# Nanobody edits against a DUF6985 domain-containing protein from Pirellulaceae

Target sequence: MRIVTLLQLRLGSFSLSKGMSALTIEIPLLGRMTRDRQFSNWLCSEPIAVPFLNDQIGEFTLESYEQDRAKEDFHATIANLLAARPEVLEEIEPYLFQYYEDCQNFVEEEDEVRIDTPKDVWKFVRIEPSFMISRRGYGDEKVYVSFGGGVEWEEEHGLQIVMREGKEVVKIGPYDGHLTNSDAFDDETLENVIYVRVGQ

Starting nanobody: QVQLVESGGGLVQAGGSLRLSCGASGTIFFIHAMGWYRQASGKQRELVASISNAGNIEYADSVKGRFTISRDNAKNTVYLQMNSLKPEDTAVYYCKAVIKRLGDTTDYWGQGTQVTVSS

Modelled complex:
Amino acid sequence: MRIVTLLQLRLGSFSLSKGMSALTIEIPLLGRMTRDRQFSNWLCSEPIAVPFLNDQIGEFTLESYEQDRAKEDFHATIANLLAARPEVLEEIEPYLFQYYEDCQNFVEEEDEVRIDTPKDVWKFVRIEPSFMISRRGYGDEKVYVSFGGGVEWEEEHGLQIVMREGKEVVKIGPYDGHLTNSDAFDDETLENVIYVRVGQ
Amino acid sequence: QVQLVESGGGLVQAGGSLRLSCGASGTIFFIHAMGWYRQASGKQRELVASISNAGNIEYADSVKGRFTISRDNAKNTVYLQMNSLKPEDTAVYYCKAVIKRLGDTTDYWGQGTQVTVSS
Repeated sequence: MRIVTLLQLRLGSFSLSKGMSALTIEIPLLGRMTRDRQFSNWLCSEPIAVPFLNDQIGEFTLESYEQDRAKEDFHATIANLLAARPEVLEEIEPYLFQYYEDCQNFVEEEDEVRIDTPKDVWKFVRIEPSFMISRRGYGDEKVYVSFGGGVEWEEEHGLQIVMREGKEVVKIGPYDGHLTNSDAFDDETLENVIYVRVGQ
Repeated sequence: QVQLVESGGGLVQAGGSLRLSCGASGTIFFIHAMGWYRQASGKQRELVASISNAGNIEYADSVKGRFTISRDNAKNTVYLQMNSLKPEDTAVYYCKAVIKRLGDTTDYWGQGTQVTVSS
């Protein structure tokens, strides 16, 4: 009955219907944000071009932004990421190739993915432009950007890339979800280790 | 597809403790958060605790100070340590994993494990 007013979905207008909110959250450089249907402390952006990925269209998800004590840290992180230059990909490349090399040590010769030069590694990678922006719950408690994708040499775990404050690459490798290798391995000596070699 | 397997439920006396485990397997990359929900008989499913990849934790008010969520850093496993259990904590406890992909958010649920707290 009173819930029936919720059936009057927006057709481009803000009605006076009770129980329906027309308020939106605006975030600098991302614009209007939408609350995630499945996880209520996530805010999701509209599609936006990502310059360092050659203007590929992506989506930003902010974890617990509304409750954060220093929202400006999120704003700075977003600004840094959107200002990032293609040189970020060049910084990633050697670590990505190391990941590839380590995985090849464990496959049969006929199943090998052959990459002729380190620069060719990107031909075997598909970045998913879905960026999770979170304040780290451990360590330095700074805001980080995590994203990933698929790699042809490791289909189960794929690829994770993490950028501290949207400007510094700090973790590359199989996706494990952690923001640093120190968190992933519970080892403070790995705080600034970007890729942890395997099979050495 | 993600598969979640819960364990550790059972019968316990009030004031006692239980530890629930939930392991995730399958296509597990892009899991961004895991958590525990519960559903008591005749009630709606409710959040108990969640932990994100960043290590950010939420608890329901009714369990704060008694329950602790944690992750095994190596195994995509989350735990719920439940102390000072009350009869009101009796419910089926479900593990949830949240995957965020471009344009989509997907939940995966375990089959649940019964926790029964006797007086």

The site combined strands, including target W42, E59, E63 and M132, with loops carrying F39, E128, H157 and Y175. Numbering is sequential along each chain, with no antibody scheme. All structures and outcomes were computed, and none was measured in an assay. Each variant was built on and compared with the working design, the best so far, and all edits were to the nanobody.

## CDR3 and CDR1 contacts

K96L/K100Y replaced two CDR3 lysines. K96 had grazed target Q38, while K100 had formed salt bridges with target D36 and E59 and packed on W42 and M132. The pair was a predicted loss for binding. L96 reached target F39, but Y100 only brushed S130. Losing the lysine's contacts may have contributed, though the edits were not separated.

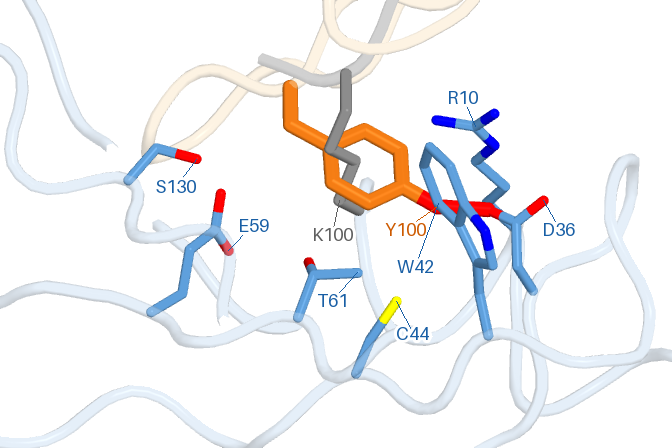
K100Y near target D36, W42, E59 and S130, with the old side chain gray, the new one orange and target residues blue. These views use one predicted model apiece and draw its polar contacts as dashes; the description keeps to bonds found in a majority of the models.

F29Y/G103I changed a CDR1 ring lying against target E156, H157 and Y175, and a CDR3 glycine whose backbone hydrogen-bonded to target E59. This variant seemed to bind less strongly in the model. Y29 settled against target G149, G150, H157, G158 and Y175, while I103 had no lasting contact. The missing E59 bond was one possible cause.

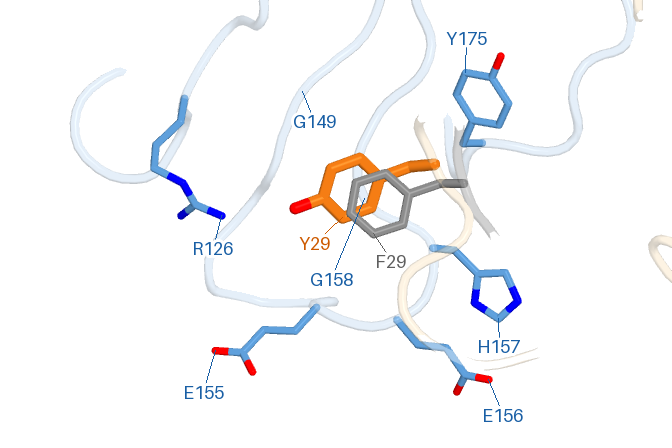
F29Y near target G149, E156, H157 and Y175.

R101Y replaced an arginine that packed and formed a salt bridge with target E128. The computed result was poorer binding. Tyrosine scarcely reached E128, suggesting that a neutral ring suited this acidic spot less well than a flexible, positive side chain.

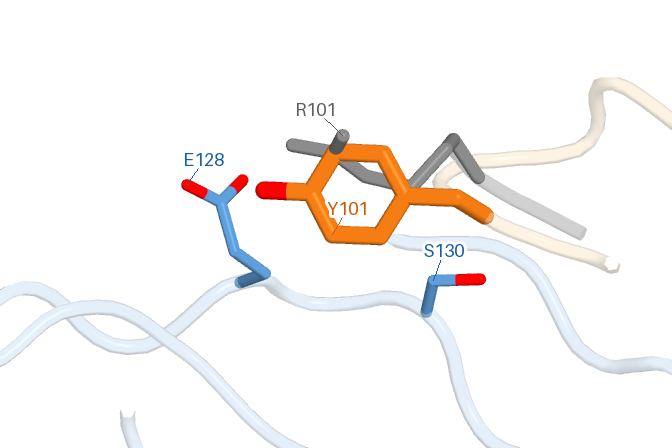
R101Y beside target E128 and S130.

H32V shrank a CDR1 residue resting on target W42 and M132. It was predicted to tie with the working design. Valine kept both contacts, so nonpolar packing was probably enough here. The salt bridge from binder K100 to target D36 disappeared without evident cost.

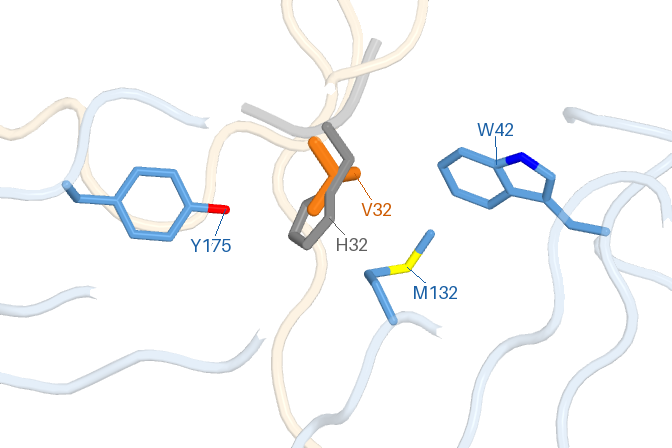
H32V beside target W42 and M132.

## CDR2 and the acidic patches

S52H/G55F enlarged two CDR2 residues. S52 had hydrogen-bonded to target E63, and G55 had skimmed G137 and Y138. The target was expected to be bound far worse. H52 contacted target F39, W42 and E63, and F55 met Y138 and H178, but binder A54 lost its backbone bond to target G137. The added bulk may have displaced the loop.

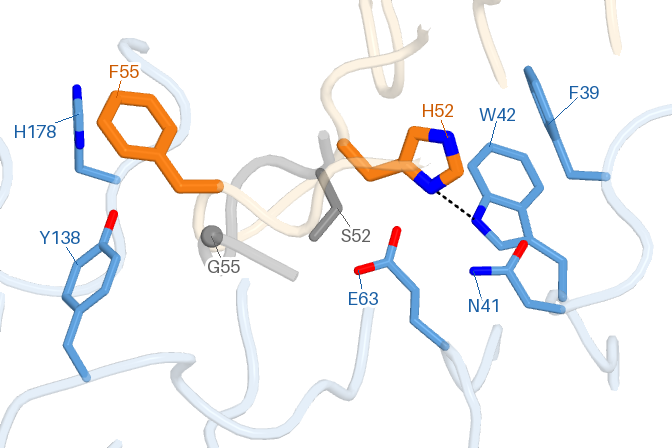
S52H/G55F among target F39, W42, E63, Y138 and H178.

N56W/E58L changed an asparagine hydrogen-bonded to the target's R135 backbone and a glutamate with no stable contact. For predicted binding, the pair made little difference. W56 preserved the R135 bond and lay against target E63, while L58 stayed out of contact. Keeping that bond may explain the tolerance.

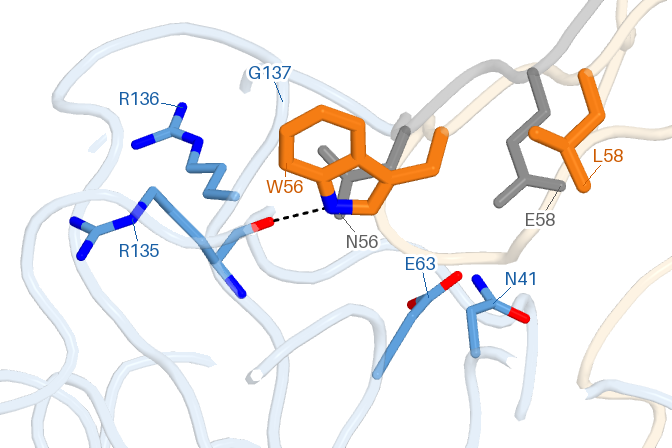
N56W/E58L near target N41, E63 and R135.

K100Q removed the charge that paired with target D36 and E59, from a residue also resting on W42 and M132. The modelled variant bound much less strongly. Glutamine hydrogen-bonded to target T61 and, through its backbone, S130, but lost the lysine's contacts. Binder G103 also lost its bond to target E59. This lone edit pointed to a need for a long, positive side chain.

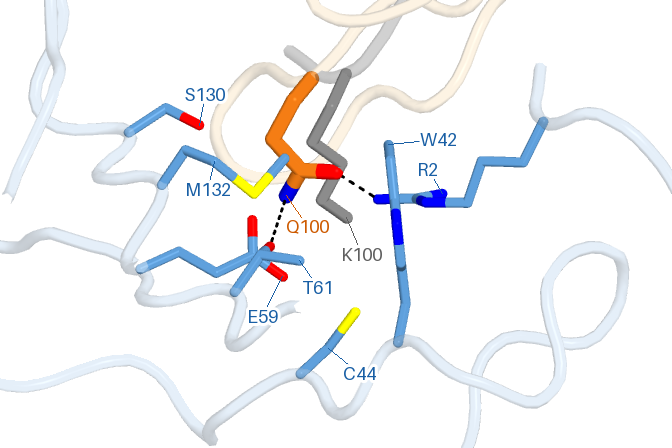
K100Q among target W42, E59, T61, S130 and M132.

N56E put an acid in place of the asparagine bonded to the target's R135 backbone. The prediction was weaker binding. E56 bonded to target S64 instead and sat close to E63, so charge repulsion probably compounded the loss of the original bond.

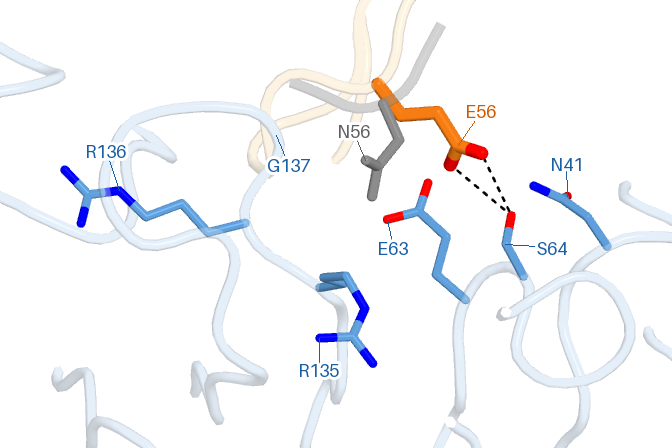
N56E near target E63, S64 and R135.

R101K kept a positive charge where arginine had paired with target E128. Against the working design, it was a computed tie. Lysine packed on E128 without the salt bridge, suggesting that a long, positive side chain nearby sufficed. The starting sequence remained the working design.

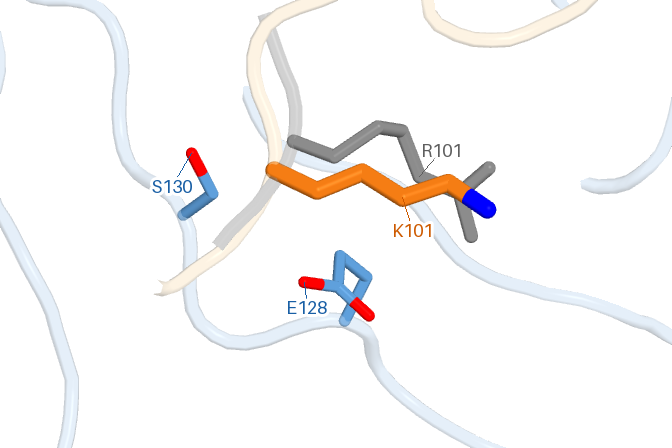
R101K beside target E128 and S130.

## Loop contacts around H157, E128 and G137

F29N replaced the ring against target E156, H157 and Y175 with a small amide. The target was predicted to be bound better. N29 still packed on H157 and hydrogen-bonded to the E156 backbone, so this polar loop apparently preferred a bonding partner to an aromatic ring. F29N entered the working design.

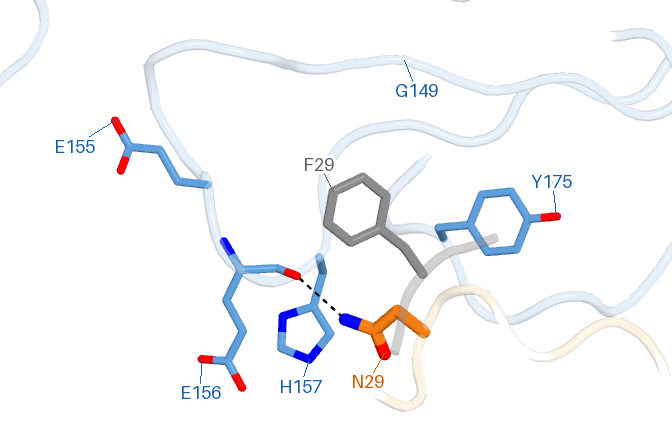
F29N beside target E156, H157 and Y175.

R101I/L102A changed neighbouring CDR3 residues. R101 had paired with target E128, while L102 had packed across E59, E128, P129 and S130 and made a backbone bond to E128. Together they were a modelled loss for binding. I101 made no persistent contact, A102 only grazed the surface, and binder K100 lost its salt bridge to target E59. The shorter side chains probably loosened the loop's hold.

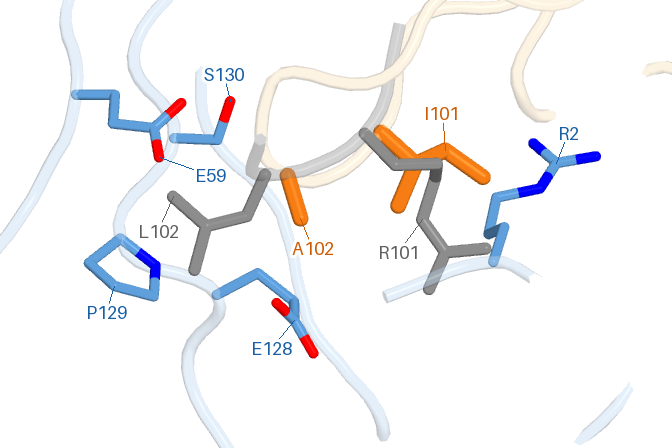
R101I/L102A near target E59, E128, P129 and S130.

G55S/N56Y altered the glycine skimming target G137 and Y138, and the asparagine, which now bonded to both target E63 and the R135 backbone. This variant appeared to bind less strongly in the prediction. S55 brushed G137, and Y56 lay on target S64 with neither bond. As with N56E, losing the R135 bond offered a plausible explanation, although G55S could have contributed.

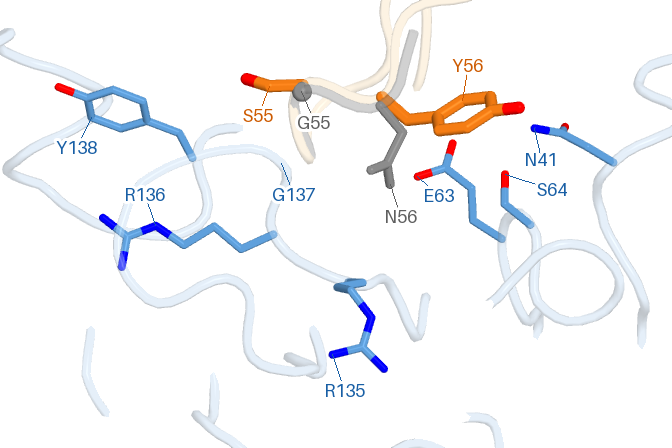
G55S/N56Y near target E63, S64, R135 and G137.

A54L/K96R enlarged an alanine bonded backbone to backbone with target G137 and a lysine now bonded to the target's Q38 backbone. The computed outcome was far poorer binding. R96 still engaged Q38, and L54 packed on target M132, S134, S146 and L179. However, the G137 bond and binder N56's bond to target R135 were gone, suggesting that CDR2 had shifted to fit the leucine. Neither edit was tried alone.

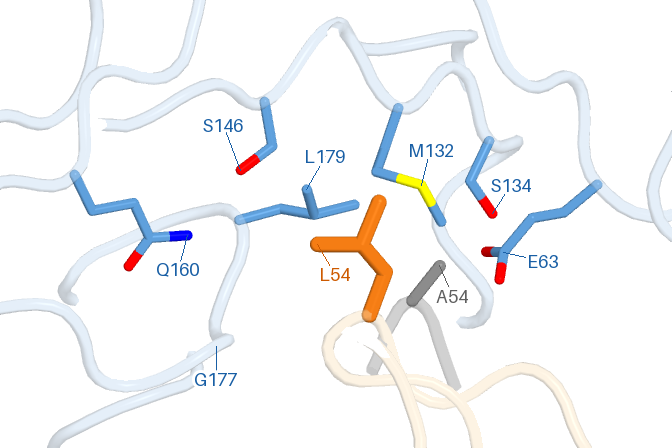
A54L among target M132, S134, S146 and L179.

## The F39 patch and the E59 strand

S50G removed a side chain in marginal contact with target F39. It was expected to match the working design. Glycine had no consistent contact, and the serine had apparently contributed little.

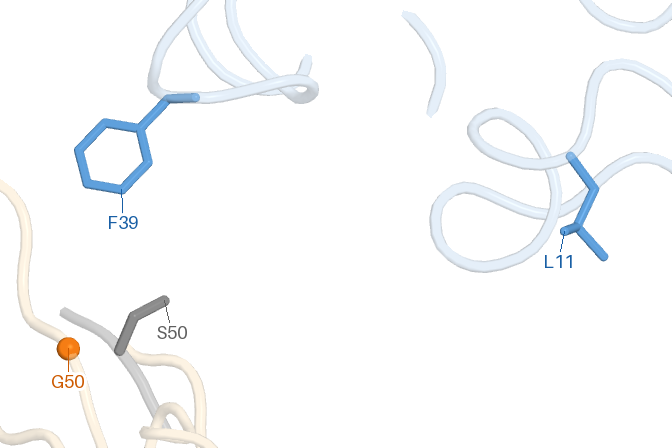
S50G near target F39.

L102K put a charge in place of the leucine spanning target E59, E128, P129 and S130. The target was predicted to be bound less well. Lysine only brushed target I57, E59 and S130, and the backbone bond to E128 was lost. Despite the nearby acids, this spot seemed to need snug nonpolar packing.

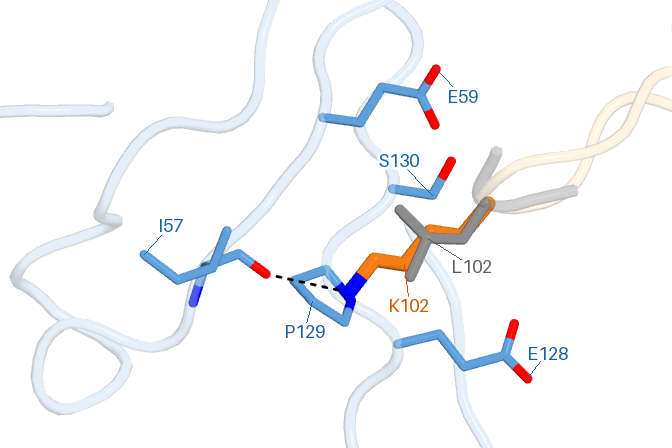
L102K near target I57, E59, E128 and S130.

A33V enlarged a CDR1 alanine resting on target F39. This was a predicted gain for binding. Valine touched both F39 and W42, probably filling the space beside these rings better, even though binder V98 lost contact with target F39. A33V joined F29N in the working design.

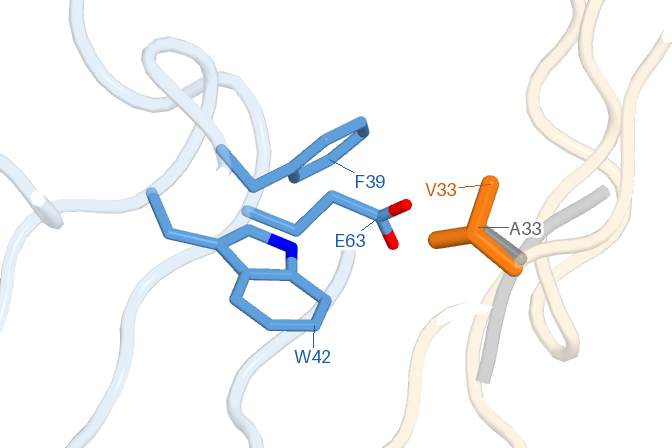
A33V beside target F39 and W42.

I31L/G103F changed residues whose backbones hydrogen-bonded to target Y175 and E59, respectively. The modelled variant bound more strongly. Both bonds survived, and F103 added packing on target P47, I57, G58 and E59. That new surface plausibly helped, and the earlier I103 had made none of these contacts, but no variant separated G103F from I31L. Both edits were kept.

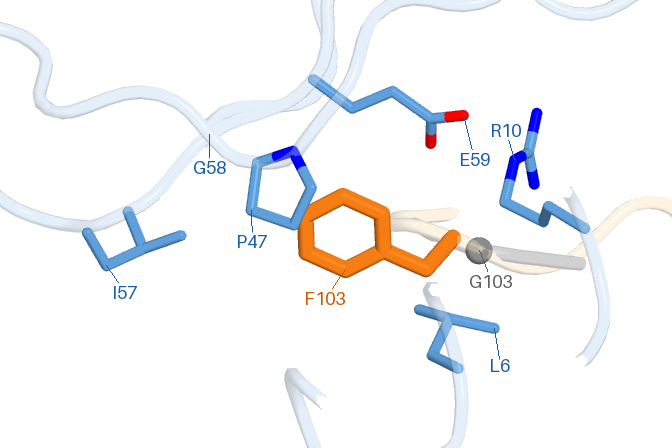
G103F among target P47, I57, G58 and E59.

## Overall best design

The best design carried F29N/I31L/A33V/G103F. It was predicted to bind far better than the start, with a confidently modelled interface.

Final nanobody: QVQLVESGGGLVQAGGSLRLSCGASGTINFLHVMGWYRQASGKQRELVASISNAGNIEYADSVKGRFTISRDNAKNTVYLQMNSLKPEDTAVYYCKAVIKRLFDTTDYWGQGTQVTVSS

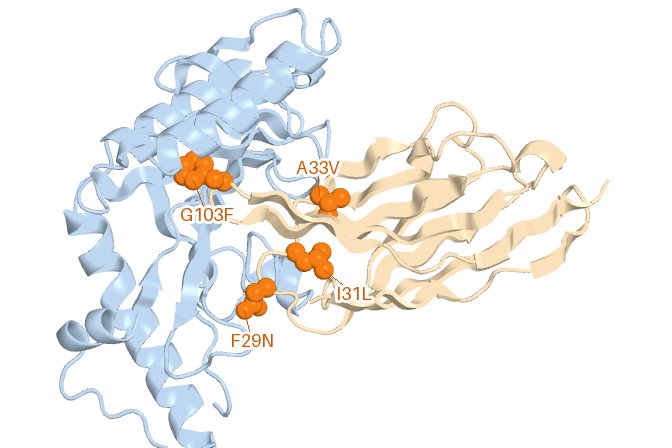
The final complex, with the target pale blue, the binder pale orange and side chains that differ from the start as orange spheres.

## What the target wants from a binder

In CDR3, the predictions favored lysine at binder position 100 for target E59 and W42, arginine or lysine at 101 beside target E128, and leucine at 102 against target P129. Phenylalanine at 103, alongside leucine at 31, was favored with both backbone bonds intact. In CDR1, they favored asparagine at 29 for the target's E156 backbone and valine at 33 for target F39 and W42, while 32 accepted histidine or valine.

In CDR2, they favored small residues at 52, 54 and 55, though the evidence came from paired edits, and a residue at 56 that kept the bond to the target's R135 backbone. They argued against neutralizing binder positions 100 or 101, putting lysine at 102, placing an acid at 56 beside target E63, or adding bulk at the expense of CDR2's hydrogen bonds to the target backbone.